# Editing a minibinder against a DUF2493 domain-containing protein

A surface that mixes arginines with exposed nonpolar groups poses a chemical problem: a binder must cover the nonpolar parts without burying charges that have no partner. The target here, a DUF2493 domain-containing protein from Eubacteriales, presents such a site across helix, strand and loop. The binder is a helical design of 88 residues. All structures and binding changes are computed, and none is confirmed by measurement.

Target sequence: MSFRVLVSGGTDFSDFELLRRELDGYLKGKGVTPIISGCARGAERLAIRYAGAWGSPVLRFPSSWQETPAAARARYRHMLDKTGAVVLFWDGRDQWTAWLENEAIMRSLPLHVVSYDPATQGKEQPYGFSGHHRRRP

Starting binder: SKEEKNEIFFELFEQAMDLADEIYKMLMKKYNKAKKEGASKKKIKKIESYLKEAPSKRDDVLAVINSGDIPIMKKQLKELKDLKKKVQ

Predicted starting complex, target first:
């Protein structure tokens, strides 16, 4: 059974080191794990950079030009149909990432949500701040 | 180093994707203006052909994501730069 991880999140997410640490930890011991990406700016493109560094395959699902919201939802549902786990980088406000979180929850997919603050990205967090993760249902 | 080469590859990939997006936006602006101004069918069809080519070039960039091959990505970026010159 192929274990594939959808990596998505905010388009203003820019903290590659945070993404690398979280994915290194999450994927440890799982073998070659394809990354599913919608190729959007931010978290999804940084996931492509991550995959390049570690030799992981990338399953690409880019948007068409001038995609409607309904078409975008259909594309991400299609991606989720191929997905074994979901990792999201979320500022707690972005509505698209919130929708994607709910889709993963409704599918009972393993879900890992990593919080970030757009204003303080890339700064080292003191001990105890790593509690930005959301609880799974 | 491997890490330095991966960073160079990703930078080129990002530039190519951004350029493809930029070209499409330019073409949509030109298309909308041409339609509004009643441009000839020949002019409109030429813009329409570029509106097909730009997504194709973007797909070519995405097809080489896993290669890590800097020369191949530079080629993709050059082709997009050439396309931009044609559509300007």
């Amino acid at each position: 059974m192929s274990f594939r991880v959808l990596v998505s999140g905010g388009t203003d997410f820019s903290d590659f080191e945070l993404l690398r640490r979280e994915l290194d930890g999450y994927l440890k011991g799982k073998g070659v794990t394809p990354i599913i990406s919608g190729c959007a700016r931010g978290a999804e493109r940084l996931a492509i950079r991550y995959a390049g560094a570690w030799g992981s395959p990338v399953l690409r699902f880019p948007s068409s030009w001038q995609e409607t919201p309904a078409a975008a939802r259909a594309r991400y549902r299609h991606m989720l149909d191929k997905t074994g786990a979901v990792v999201l980088f979320w500022d707690g406000r972005d509505q698209w990432t919130a929708w994607l979180e709910n889709e993963a929850i409704m599918r009972s997919l393993p879900l890992h949500v990593v919080s970030y603050d757009p204003a303080t990205q890339g700064k080292e967090q003191p001990y105890g701040f790593s509690g930005h993760h959301r609880r799974r249902p | 180093s491997k890490e330095e080469k991966n960073e160079i590859f990703f930078e080129l990939f990002e530039q190519a994707m951004d350029l493809a997006d930029e070209i499409y936006k330019m073409l949509m602006k030109k298309y909308n203006k041409a339609k509004k101004e009643g441009a000839s069918k020949k002019k409109i069809k030429k813009i329409e052909s570029y509106l097909k080519e730009a997504p194709s070039k973007r797909d070519d960039v995405l097809a080489v994501i896993n290669s890590g091959d800097i020369p191949i990505m530079k080629k993709q970026l050059k082709e997009l730069k050439d396309l931009k010159k044609k559509v300007q």

At the start, the binder's first helix meets the target helix carrying R45, I48, R49 and A53, while its second reaches target R60, P62 and S63. Both touch target W65. Each candidate is made from the current lead, initially this design, and compared with it.

## N6F+A54L

Binder N6, in the first helix, rests against target A53; binder A54, in the second, has no stable contact. Following N6F+A54L, predicted binding is greatly enhanced, and this candidate becomes the current lead.

F6 lies against target R49 and G52, and L54 against target W65. Binder A20 also gains contact with W65, D21 forms a salt bridge to target R41, and Y24 hydrogen-bonds to target Q66. Glycine leaves room for a flat ring, and tryptophan offers leucine a broad nonpolar face, so either edit could contribute.

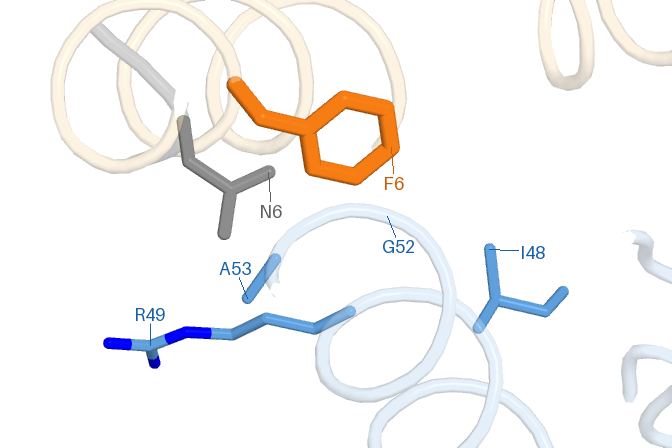
N6F beside target I48, R49, G52 and A53, with the old side chain gray, the new one orange and target residues blue. Each close-up shows one of several predicted models, with close polar atoms joined by dashes; the discussion ignores those that don't recur across predictions.

## S56G+V61S+N66A

Binder S56 and V61 make no lasting contact, while N66 grazes target V58 and R60. With these second-helix edits, modelled binding weakens sharply, and the current lead stays.

The binder shifts. G56 brushes target W65, while S61 and A66 hold no contact. Binder D21 loses its salt bridge to target R41, and binder L62 its packing against target R60. Glycine and serine may destabilize the helix, although no edit is isolated.

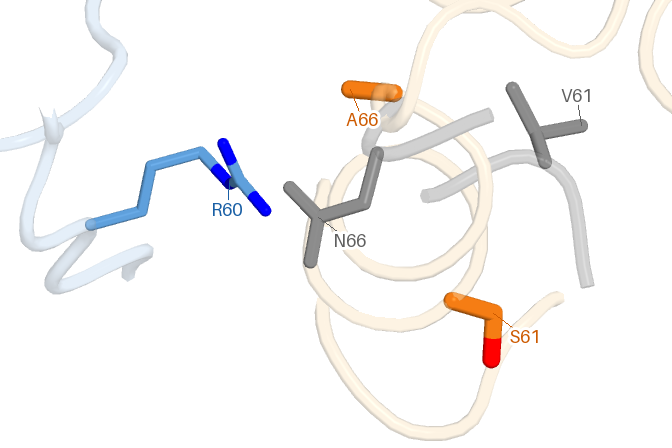
N66A and V61S near target R60, with the old binder laid onto the new pose.

## E3F+F10V+L54Y

Binder E3 has no regular partner, F10 lies against target R45 and R49, and L54 meets target W65. The predicted consequence of the three edits is greatly weakened binding, and none is kept.

No reliable binding arrangement emerges. Valine may be too short to cover the arginine stems as F10 does, but the other edits could also be responsible.

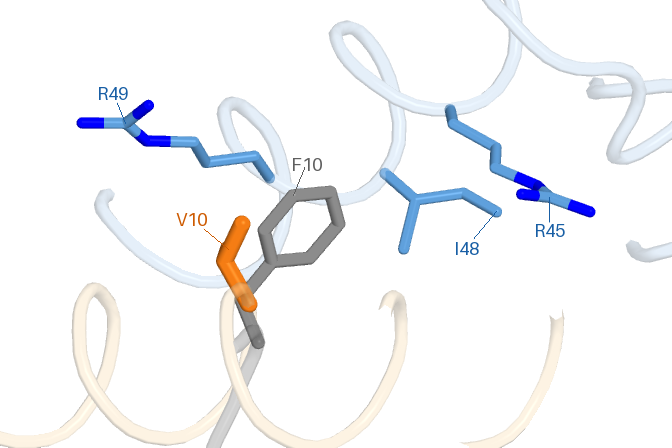
F10V near target R45, I48 and R49, with the variant laid onto the earlier pose.

## R58Y

Binder R58, in the second helix, hydrogen-bonds to the backbone of target S63 and lies against target W65. When it comes to R58Y, computed binding gets much worse, so arginine is retained.

The complex cannot be modelled with confidence. Arginine can lie along a tryptophan ring while donating a hydrogen bond, a combination that the stiffer, uncharged tyrosine probably cannot reproduce here.

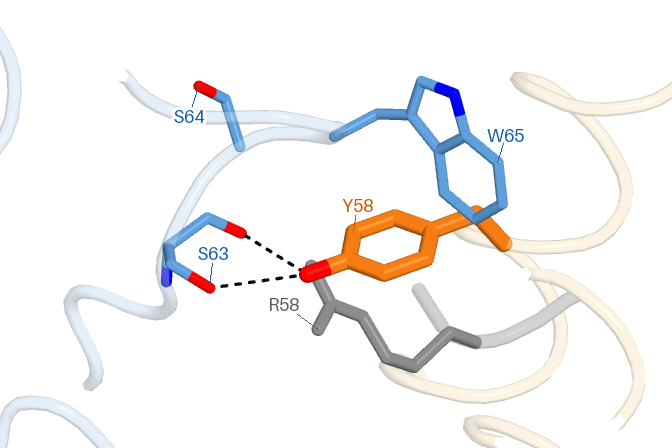
R58Y beside target S63, S64 and W65.

## K5E+N66A

Binder K5, in the first helix, lacks a stable contact, and N66 lightly touches target V58 and R60. Following K5E+N66A, the target is predicted to be bound less well than by the current lead, which stands.

E5 finds no partner, A66 only skims target G52, and binder F10 gains contact with target L46. Both candidates containing N66A fare worse, which hints that its polar side chain is useful, but neither tests it alone.

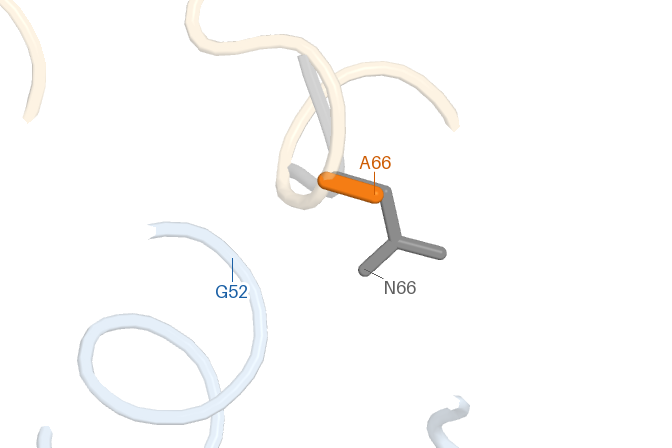
N66A near target G52, with the old binder laid onto the new pose.

## A20F

Binder A20, in the first helix, sits against target W65. A20F is expected to lower affinity and is not carried forward.

F20 still meets W65, and binder E3 gains contact with target A53, but binder D18 loses its salt bridge to target R45. The larger side chain may disturb the seating of the helix.

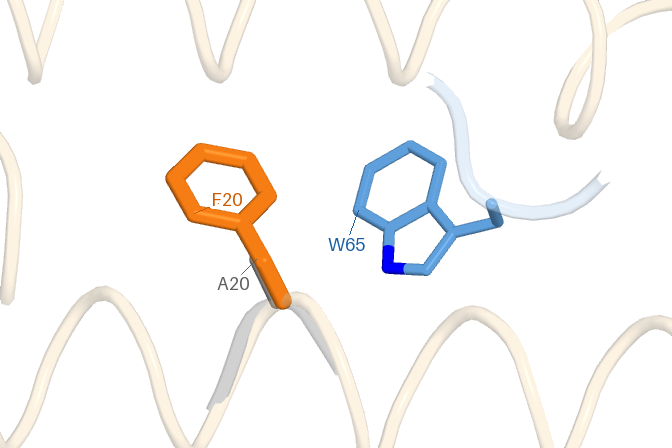
A20F beside target W65, with the old binder laid onto the new pose.

## F10Y

Binder F10 covers parts of target R45 and R49. Following F10Y, predicted binding is reduced, and phenylalanine stays.

Y10 keeps the R49 contact and hydrogen-bonds to the R45 backbone, while binder D21 loses its salt bridge to target R41. The new bond apparently does not repay the cost of accommodating a hydroxyl and removing it from water.

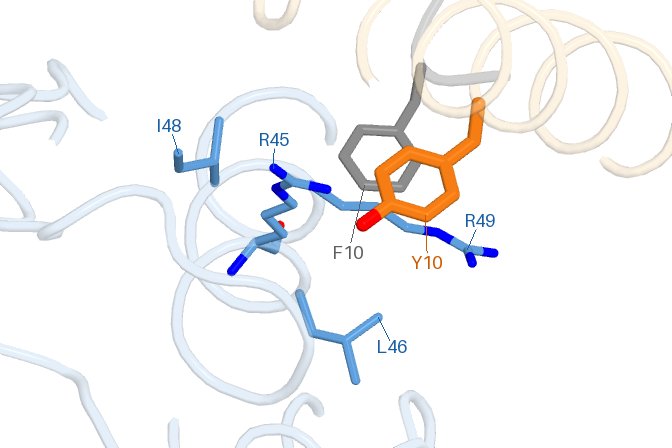
F10Y among target R45, L46, I48 and R49.

## D18W+I65E

Binder D18, in the first helix, forms salt bridges with target R41 and R45; binder I65, in the second, contacts target I48. With D18W+I65E, computed binding weakens greatly, and both edits are dropped.

The binder has no dependable placement. One edit removes the arginines' acidic partner and the other puts charge at a nonpolar contact, so either could explain the loss.

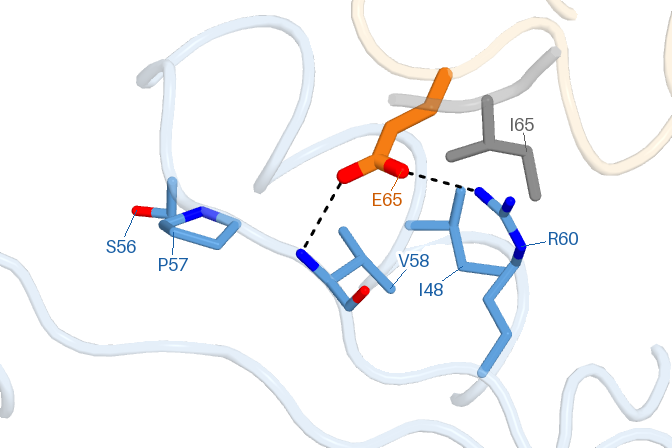
I65E near target I48, S56, P57, V58 and R60.

## F6E

Binder F6 rests on target R49 and G52. The modelled consequence of F6E is severely weakened binding, leaving the current lead unchanged.

No convincing complex is obtained. Glutamate could in principle pair with R49, but this position seems to need coverage of the helix surface more than a complementary charge.

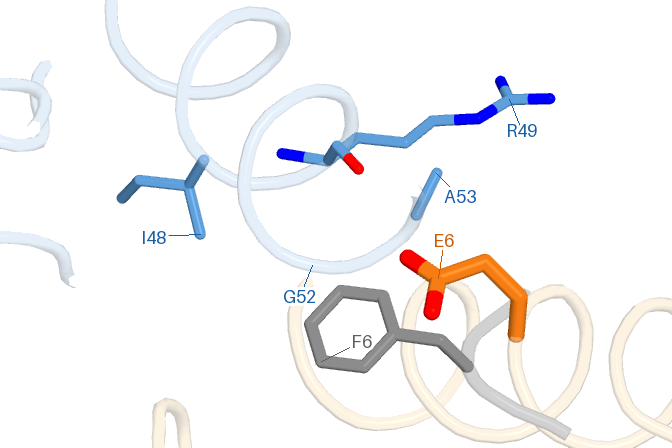
F6E near target I48, R49, G52 and A53, with the variant laid onto the earlier pose.

## F6L

Here leucine replaces the binder ring that lies over target R49 and G52. For F6L, predicted binding gets much worse, and the edit is discarded.

L6 maintains no target contact. Hydrophobicity alone therefore appears insufficient, perhaps because leucine lacks the ring's reach and flat face.

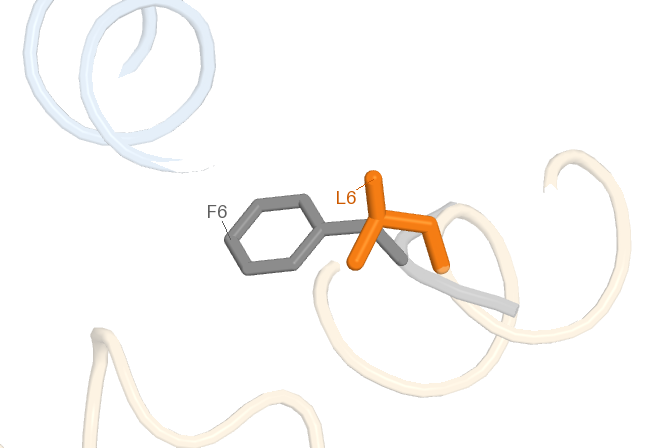
F6L, with the old binder laid onto the new pose and no target residue close enough to draw.

## E3A+E22V+A63G

Binder E3 and E22, in the first helix, have no persistent contacts; binder A63, in the second, grazes target R60. Following these edits, the target is predicted to be bound better, and the candidate becomes the current lead.

A3 brushes target A53, V22 stays free of the target, and G63 still only grazes R60. These marginal contacts do not explain the gain, and no single edit can be credited.

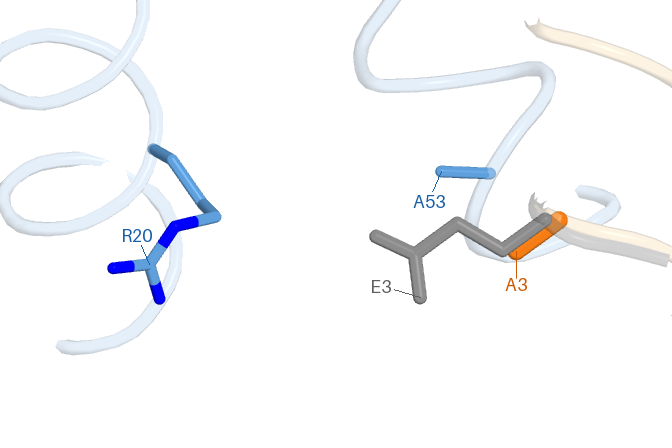
E3A near target R20 and A53.

## F6I

Binder F6 still contacts target R49 and G52 in the current lead. F6I is expected to lower affinity substantially and is not adopted.

I6 touches target G52 and A53 but not R49, while binder F10 trades target I48 for L46. Together with the glutamate and leucine results, this suggests that the aromatic ring's fit against R49 matters.

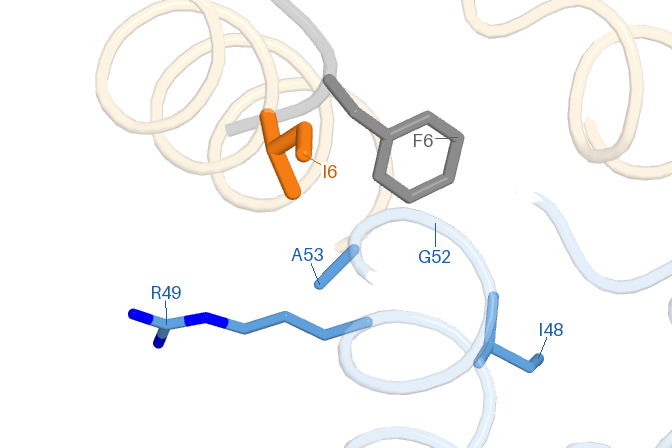
F6I beside target I48, R49, G52 and A53.

## M73Q

Binder M73, in the third helix, has no sustained contact with the target. Following M73Q, predicted binding is enhanced, and this candidate becomes the current lead.

Q73 makes no stable contact either, so the interface offers no explanation. An indirect effect through the binder's own fold is possible.

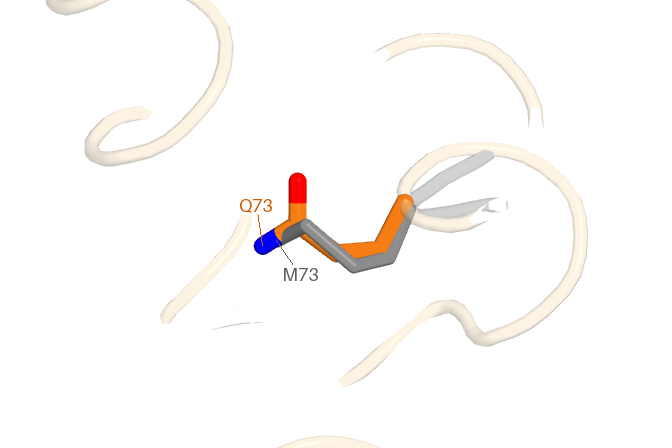
M73Q, with no target residue close enough to draw.

## A16S

Binder A16, in the first helix, has no sustained contact with the target. With A16S, modelled binding weakens sharply, so alanine remains.

S16 also has no target partner, but binder E7 loses its packing against target R49. Serine is more polar and less favorable in helices, and may unsettle the helix that presents E7.

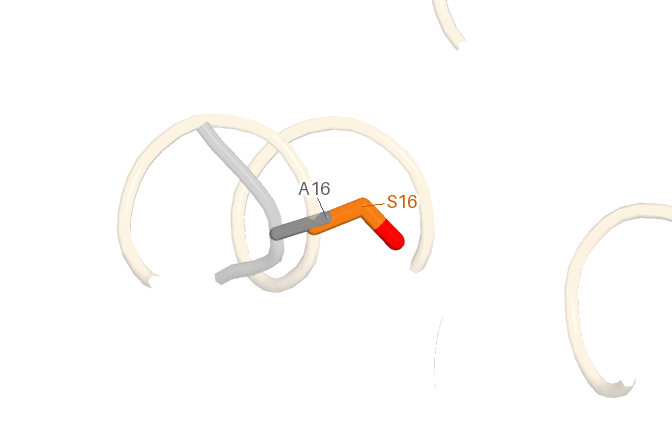
A16S, with no target residue close enough to draw.

## F6N+R58K+I65L

Binder F6 meets target R49 and G52, binder R58 engages the target's S63 backbone and W65, and binder I65 contacts target I48, V58 and R60. The computed consequence of the three edits is greatly weakened binding, and the current lead is retained.

The binder cannot be placed reliably. Losing F6 may suffice, given the other substitutions there, so the cost of the conservative R58K and I65L edits is unknown.

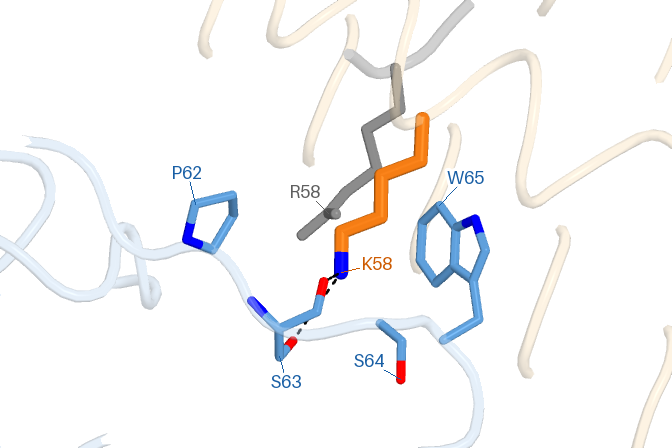
R58K near target P62, S63, S64 and W65.

## A20V

Binder A20 contacts target W65 through its methyl group. In the case of A20V, predicted binding gets much worse, and the edit is set aside.

V20 still touches W65, but binder I65 loses contact with target V58, and binder N66 loses a hydrogen bond that the current lead makes to the V58 backbone. As with phenylalanine, added bulk here seems to disrupt contacts elsewhere.

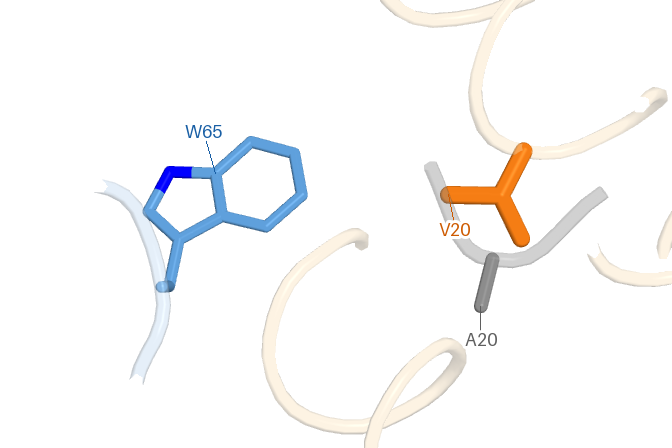
A20V beside target W65.

## The resulting design

The best design overall carries E3A+N6F+E22V+A54L+A63G+M73Q. Its interface is modelled with confidence, and its predicted binding is far better than that of the starting design.

Final binder: SKAEKFEIFFELFEQAMDLADVIYKMLMKKYNKAKKEGASKKKIKKIESYLKELPSKRDDVLGVINSGDIPIQKKQLKELKDLKKKVQ

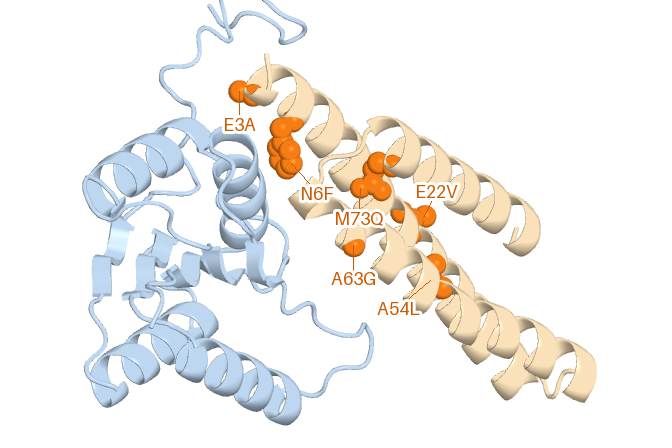
The whole final complex, with the target pale blue, the binder pale orange and side chains that differ from the start as orange spheres.

## What the target asks of a binder

Along the target helix, the predictions favor phenylalanine at binder position 6, over R49 and G52, and at position 10, against R45, I48 and R49. They disfavor glutamate, leucine or isoleucine at 6 and tyrosine at 10. Acidic binder residues complement this packing: E7 pairs with target R49, D18 with R41 and R45, and D21 with R41, although none is tested alone.

Around target W65, the predictions favor a small alanine at binder position 20 over valine or phenylalanine, and arginine over tyrosine at 58, where it also bonds to the target's S63 backbone. Binder Y24, L54 and P55 complete this packing. Along the target strand, the favored model keeps nonpolar binder I65 against target I48, V58 and R60, and has hydrogen bonds from binder L62 and N66 to the R60 and V58 backbones, respectively.

Away from the interface, the predictions favor glutamine over methionine at binder position 73 and alanine over serine at 16, so even positions without target contacts call for care.